# Nanobody variants against Replication protein A 14 kDa subunit B-like

The target was Replication protein A 14 kDa subunit B-like, from Mesangiospermae.

Target sequence: MDTSSPSVFVNAELLRVHIGKKVRAVVHVIQSDGEITTGKSTDEHQLIVKGLPHVSLMSYVEVIGIAESDQSIRAETWTNFGNTFDTQSYNQVCQLANGEFKGLFL

Starting nanobody, numbered sequentially: EVQLVESGGGLVQPGGSLRLSCAASRFTFSRVWMLWVRQAPGKGLEWVSEINPSGGSTKYPDSVKGRFTISRDNAKNTLYLQMNSLRPEDTAVYYCAALGIIYYPDGSGGPGFYRGQGTLVTVSS

Structure prediction before any mutation:
Amino acid sequence: MDTSSPSVFVNAELLRVHIGKKVRAVVHVIQSDGEITTGKSTDEHQLIVKGLPHVSLMSYVEVIGIAESDQSIRAETWTNFGNTFDTQSYNQVCQLANGEFKGLFL
Amino acid sequence: EVQLVESGGGLVQPGGSLRLSCAASRFTFSRVWMLWVRQAPGKGLEWVSEINPSGGSTKYPDSVKGRFTISRDNAKNTLYLQMNSLRPEDTAVYYCAALGIIYYPDGSGGPGFYRGQGTLVTVSS
């Protein structure tokens, strides 16, 4: 994984403003066939990940890849976090990383 | 658990410079997005700089752009903030912060936002 390249932490709601860019997102897997993974982003909206090999259902997988649409990412690398993941904290990370929220932590 | 220790704060006259340092430990520093944030008296936290894991991408708000420079030395696990042309409104407690998926030497990791105890910068005549 090339960590020297910028990648922006997003959830599904943020994906549309990053189309064509390298992004980082987490999907909670509902369906996986070895080519297309469908699931929920940490904000509960649908997220489609292309190019991710078959992963266990109900896994949380961090995906780094190119945002292809407002609901889809083409995966380049990934990390499987298993069946538990702090989705609330991840959404806070997304809000912070996109730079628009003053006073976010007290 | 993440450990971040800031240093380099102090009293400085308007127009002066300070360099803040942050020693990071107990996580894999080179894989983690780092920030400087500040809190002025009676105000909330404000982002003043961000840097990606490799150091190749940085961001600044307009209030500090051109005056502040974030950098990192991944070999020394140290984050820096060079602050030039300081103004009274830069007076704040400055915090080093880690943001994103935090990775640990044992291979574990998870999302988080961690900050140190802060270092006070006072810009006054």

All structures and binding effects here were computed and would need to be confirmed by experiment.

## Trial 1

The nanobody took two changes: S to V at position 57 in CDR2 and G to Y at position 112 in CDR3. S57 had no steady partner, while G112 grazed target V93. The pair was predicted to impair binding severely. No reliable pose emerged; tyrosine may have crowded the target helix, but the two effects could not be separated.

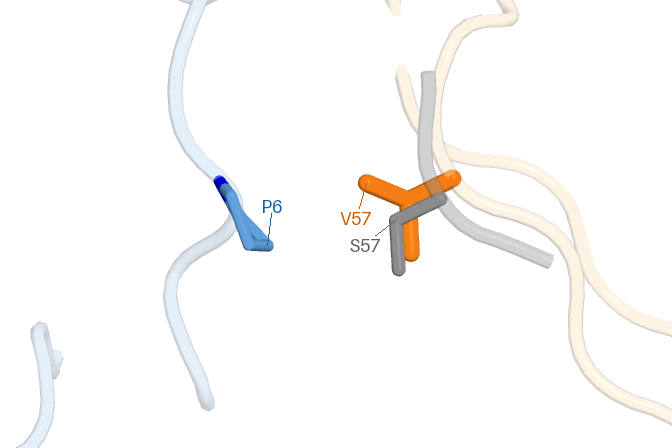
S to V at position 57, with the old side chain gray, the new one orange and target P6 blue. In every panel, a dashed line is a polar contact in that particular model; the text counts only contacts that most of the models share.

## Trial 2

G to M at position 100 changed a CDR3 residue that lightly touched target F9 and V93. Predicted binding was greatly impaired. The complex could not be modelled with confidence, possibly because a long side chain had no room there.

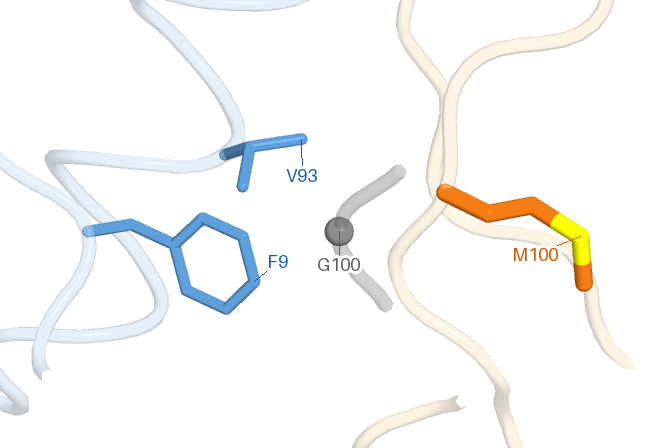
G to M at position 100, with target F9 and V93.

## Trial 3

P to L at position 111 replaced a CDR3 proline nestled against target F85, D86, S89 and Y90. This was predicted to impair binding sharply. The pose was uncertain, but leucine was plausibly too bulky for the space the compact ring had filled.

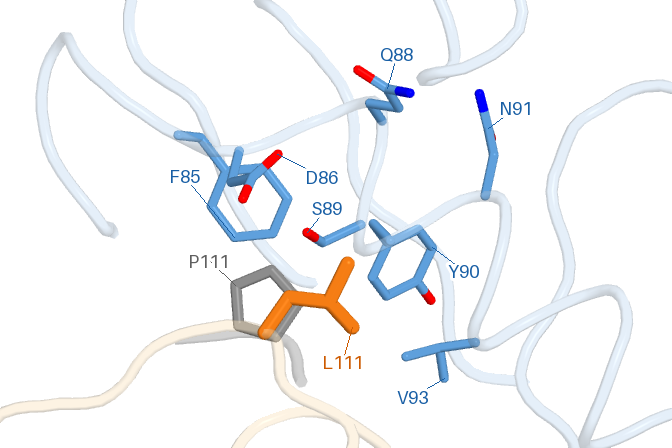
P to L at position 111, with target F85, D86, S89 and Y90.

## Trial 4

W to P at position 33 in CDR1 came with I to L at position 101 in CDR3. W33 had rested on target F9, and I101 on target F81, F85 and Y90. Together they were predicted to impair binding heavily, leaving no dependable pose. Losing the aromatic ring, constraining the backbone or reshaping residue 101 could each have contributed.

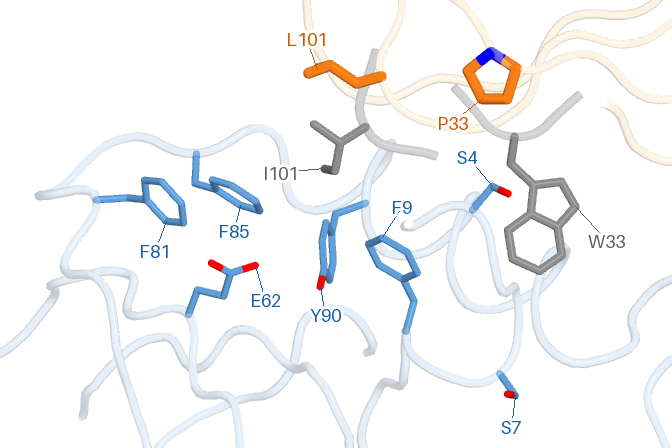
W to P at position 33 and I to L at position 101, with target F9, F81, F85 and Y90.

## Trial 5

This trial combined L to N at position 99 and I to N at position 101, both in CDR3. L99 had lain against the target's helical V93, L96 and A97, and I101 against its F81, F85 and Y90. Modelled binding was severely impaired. No convincing pose remained, perhaps because polar amides are costly to bury against hydrophobic surfaces.

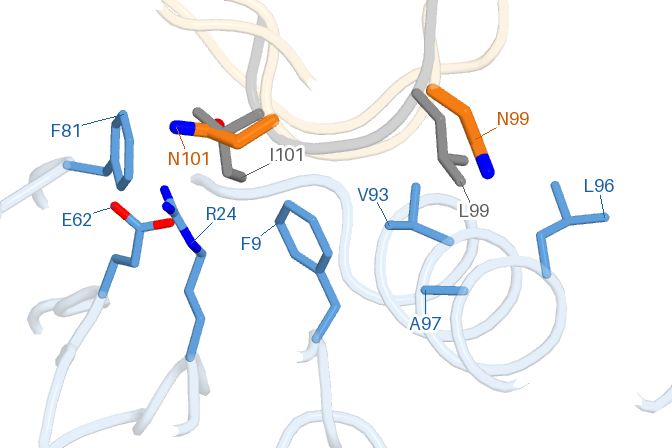
L to N at position 99 and I to N at position 101, with target F81, V93, L96 and A97.

## Trial 6

I to F at position 101 altered the residue contacting target F81, F85 and Y90. The change was predicted to impair binding. Its contacts were uncertain, though a rigid ring may have been too large for this aromatic cluster.

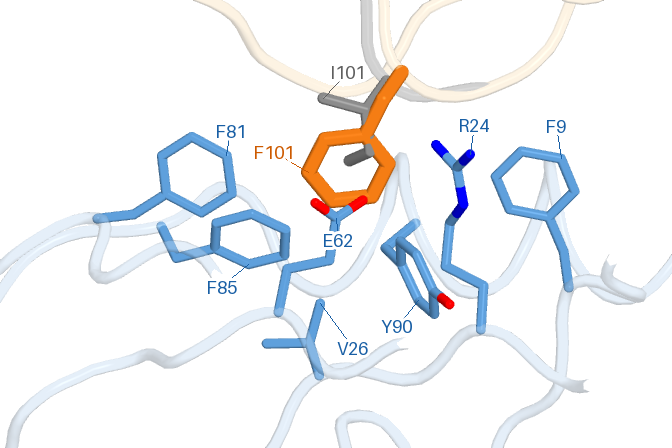
I to F at position 101, with target F81, F85 and Y90.

## Trial 7

N to S at position 52 in CDR2 accompanied G to P at position 109 in CDR3. N52 had brushed target T3 and S4, and G109 target F81. The pair was predicted to improve binding and became the running best.

S52 hydrogen-bonded to target D2 and P109 leaned on target F81, although binder W33 left target F9 and binder Y103 lost its hydrogen bond to target E62. Proline may have added nonpolar contact and stiffened the loop, but neither change was tested alone.

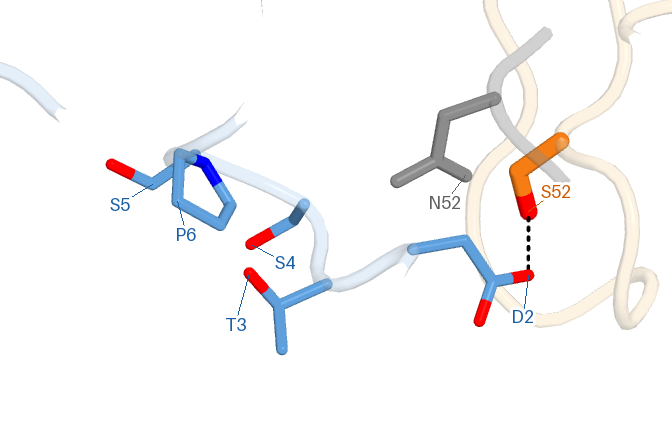
N to S at position 52, with target D2, T3 and S4.

## Trial 8

I to L at position 101 was made alone, where isoleucine now contacted target F9, F81 and Y90. Binding was predicted to be impaired. The pose shifted, leucine only skimmed target F9 and R24, and binder S57 lost a contact with target S4. Since the two residues are isomers, the position of the branch probably mattered.

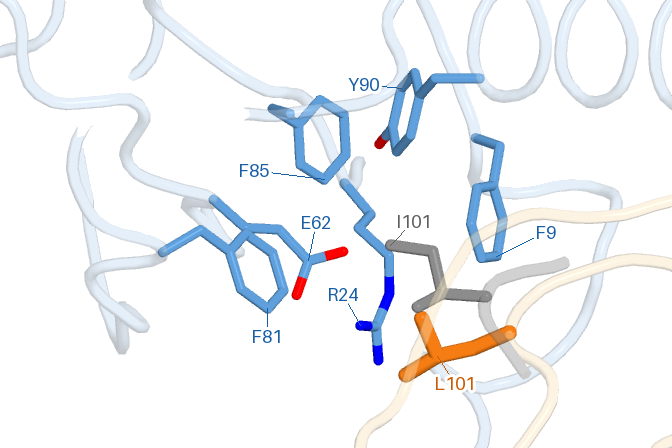
I to L at position 101, with target F9, R24, F81 and Y90.

## Trial 9

P to N at position 109 was paired with G to N at position 112. The proline had sat on target F81, and the glycine had just reached target V93. Predicted binding was strongly impaired, with no trustworthy pose. Lost nonpolar contact, crowding at the helix or both could have been responsible.

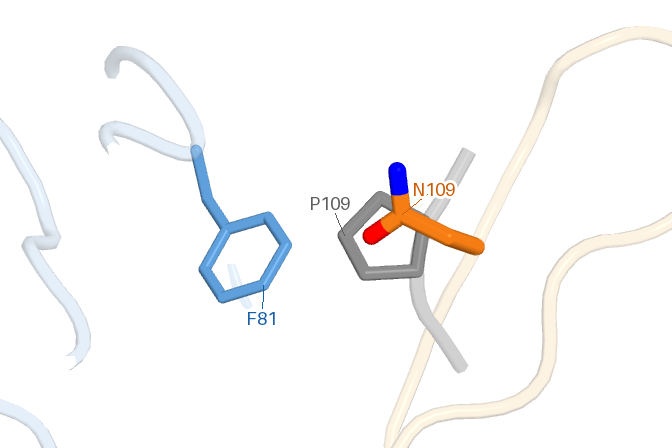
P to N at position 109, with target F81.

## Trial 10

P to A at position 111 replaced the ring lying against target F85, D86, S89 and Y90. This was predicted to improve binding and was carried forward.

Alanine kept those partners except D86, and the nanobody shifted. Its L35 reached target L104, and its framework W47 reached target G103 and L104. Binder L45, S57 and L99 lost contact with target F105, S4 and A97, respectively. The smaller, less constrained residue may have let the nanobody settle against the target's C-terminal loop.

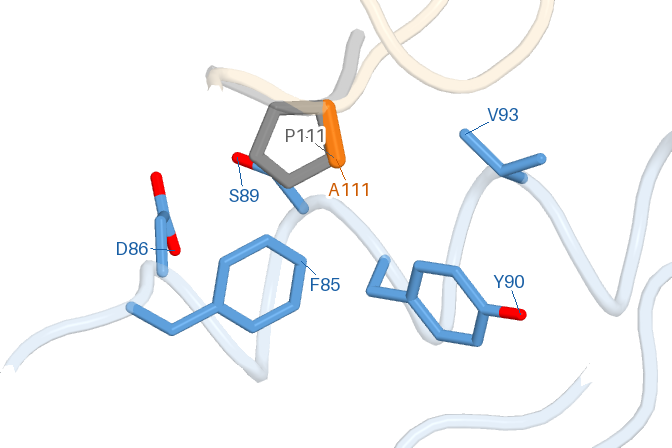
P to A at position 111, with target F85, D86, S89 and Y90.

## Trial 11

L to Q at position 99 came with I to L at position 101. The original leucine had touched target V93, L96, F101 and F105, and the isoleucine target F81, F85 and Y90. The combination was predicted to impair binding greatly, and its pose was unresolved. Glutamine likely suited the hydrophobic patch poorly, though the other change had already been unfavorable alone.

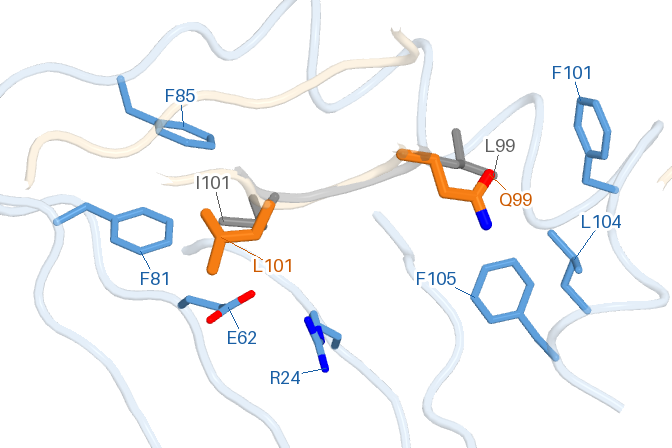
L to Q at position 99 and I to L at position 101, with target F81, F85, F101 and F105.

## Trial 12

G to V at position 112 added a side chain where glycine had grazed target S89 and V93. It was predicted to impair binding severely. Valine made only slight contact with V93, and binder K59 lost its hydrogen bond to the backbone of target G103. Close approach to the helix may have required glycine's size or flexibility.

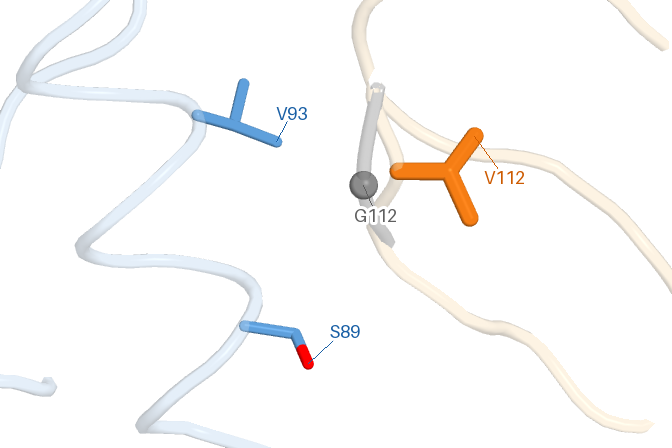
G to V at position 112, with target S89 and V93.

## Trial 13

A to T at position 111 changed the residue seated against target F85, S89 and Y90. Computed binding was sharply impaired. Threonine retained S89 and Y90 but lost F85, suggesting that a branched, polar side chain fitted this small site poorly.

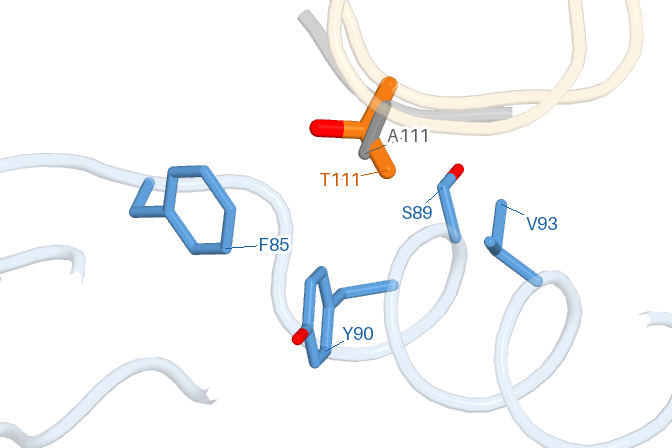
A to T at position 111, with target F85, S89 and Y90.

## Trial 14

I to T at position 101 again altered the contact with target F81, F85 and Y90. Predicted binding was essentially unchanged, and the running best kept isoleucine. Threonine hydrogen-bonded to target E62, which may have offset the lost packing. It also shares isoleucine's beta branching, unlike leucine and phenylalanine.

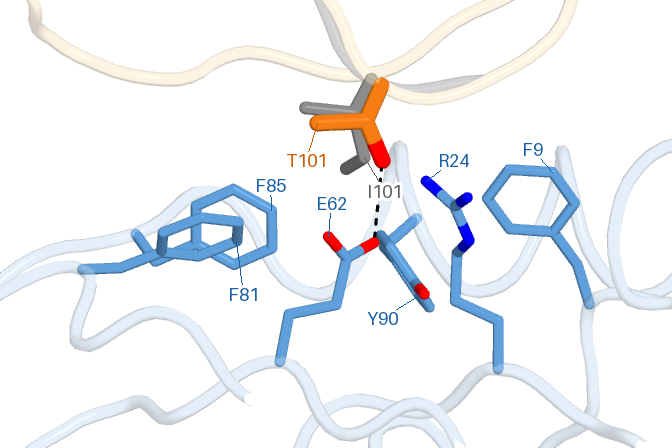
I to T at position 101, with target E62, F81, F85 and Y90.

## Trial 15

S to R at position 57 replaced a serine with no consistent target contact. The change was predicted to improve binding and joined the running best.

Arginine lay against target P6. Binder W33 gained target F105, binder E50 hydrogen-bonded to that residue's backbone, and binder L99 regained target A97, while binder K59 lost a hydrogen bond to the backbone of target L104. The benefit may have come from arginine's reach to the N-terminal loop, since no salt bridge appeared.

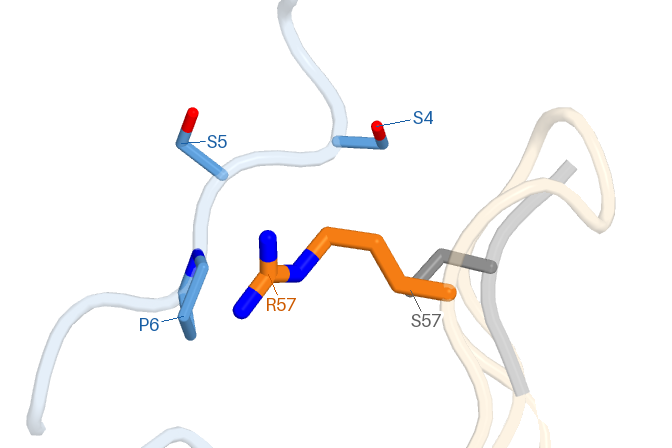
S to R at position 57, with target S4, S5 and P6.

## Trial 16

Y to M at position 103 removed a CDR3 ring resting on target F81. Binding was predicted to stay about the same, so tyrosine remained. Methionine only brushed F81, while binder I101 gained a possibly compensating contact with target E62.

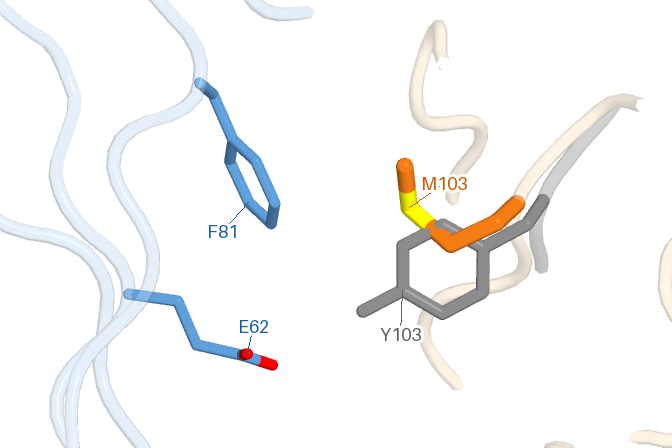
Y to M at position 103, with target E62 and F81.

## Trial 17

Y to K at position 103 put a charge where tyrosine had met target F81. This made little difference to predicted binding and was not kept. Lysine found no stable partner, and binder I101 again reached target E62. The tyrosine contact therefore seemed dispensable.

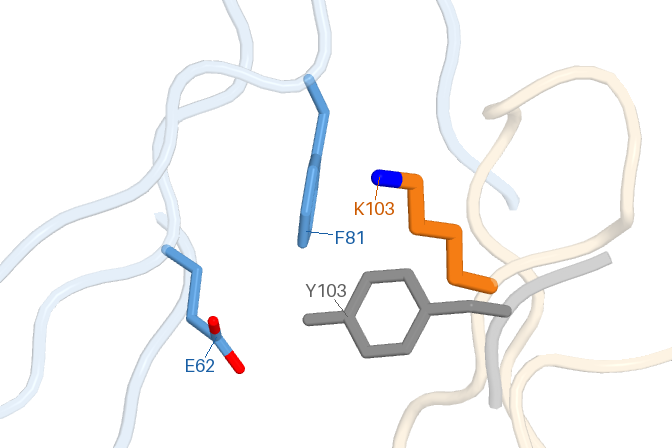
Y to K at position 103, with target E62 and F81.

## Trial 18

L to G at position 99 was combined with Y to R at position 103. Leucine had contacted target V93, L96, A97, F101 and F105, and tyrosine target F81. The pair was predicted to impair binding heavily.

Glycine merely grazed target F105, and arginine target T79 and F81. Binder W47 lost target G103, while binder I101 gained target F9. Emptying the hydrophobic patch was the likelier cause, given the tolerance at position 103, but it was not isolated.

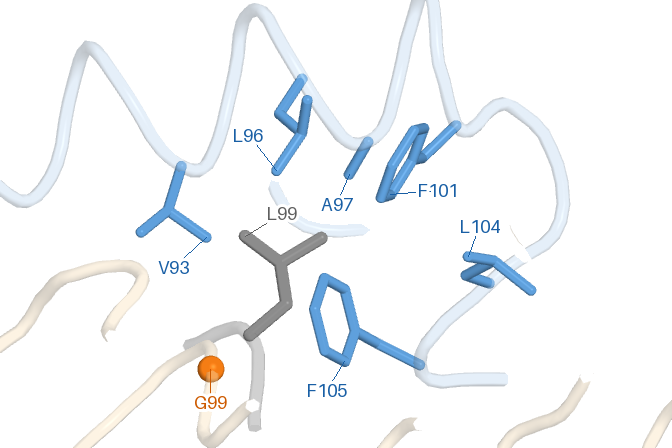
L to G at position 99, with target V93, L96, A97, F101 and F105.

## Trial 19

G to F at position 100 placed a ring where glycine had lightly touched target F9 and V93. Predicted binding was greatly impaired. As with methionine, no reliable pose emerged, consistent with too little room for a large side chain.

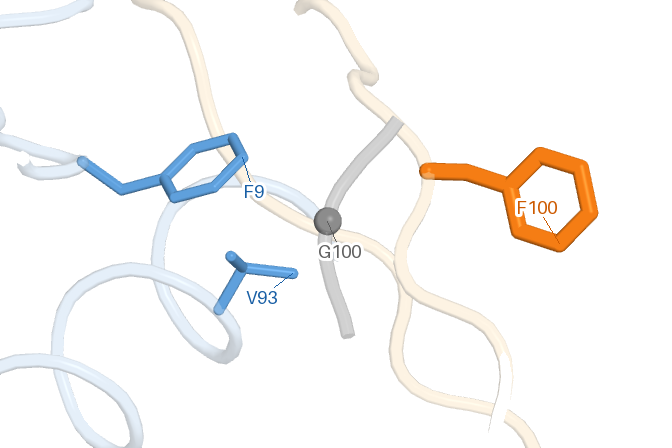
G to F at position 100, with target F9 and V93.

## The best design and what the predictions favored

The best design came from trial 15 and was predicted to bind far better than the start, with a confidently modelled interface. It carried N to S at position 52, S to R at position 57, G to P at position 109 and P to A at position 111.

Final sequence: EVQLVESGGGLVQPGGSLRLSCAASRFTFSRVWMLWVRQAPGKGLEWVSEISPSGGRTKYPDSVKGRFTISRDNAKNTLYLQMNSLRPEDTAVYYCAALGIIYYPDGSPGAGFYRGQGTLVTVSS

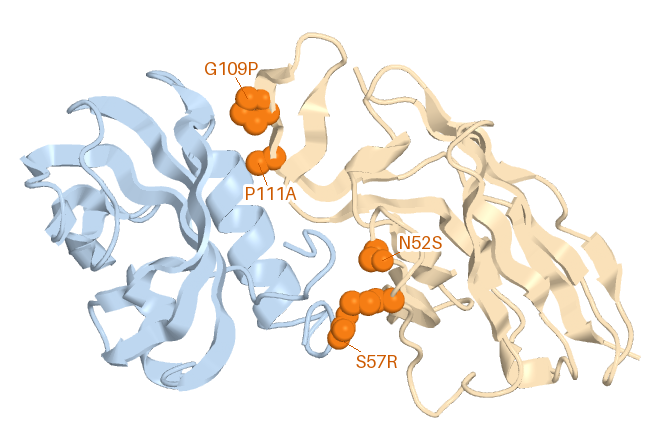
The final complex, with the target pale blue, the binder pale orange and side chains differing from the start as orange spheres.

The predictions favored a closely fitted, hydrophobic CDR3. Binder L99 and F113 covered the target surface around L96 and F101, while binder I101, P109 and A111 met the cluster of target F81, F85 and Y90. On the binder, position 101 did best with beta-branched isoleucine or threonine, 111 with alanine, and 100 and 112 with glycine, whereas 103 tolerated variety.

Around that core, binder W33, S52 and the long R57 met the target's N-terminal loop. Binder L35, L45 and W47 lay against its C-terminal loop, where binder W47, E50 and K59 hydrogen-bonded to the backbone. The predictions argued against bulk at binder positions 100, 111 and 112, and against leucine or phenylalanine at 101. Polar residues or glycine at 99 also looked unfavorable, although that evidence came only from paired changes.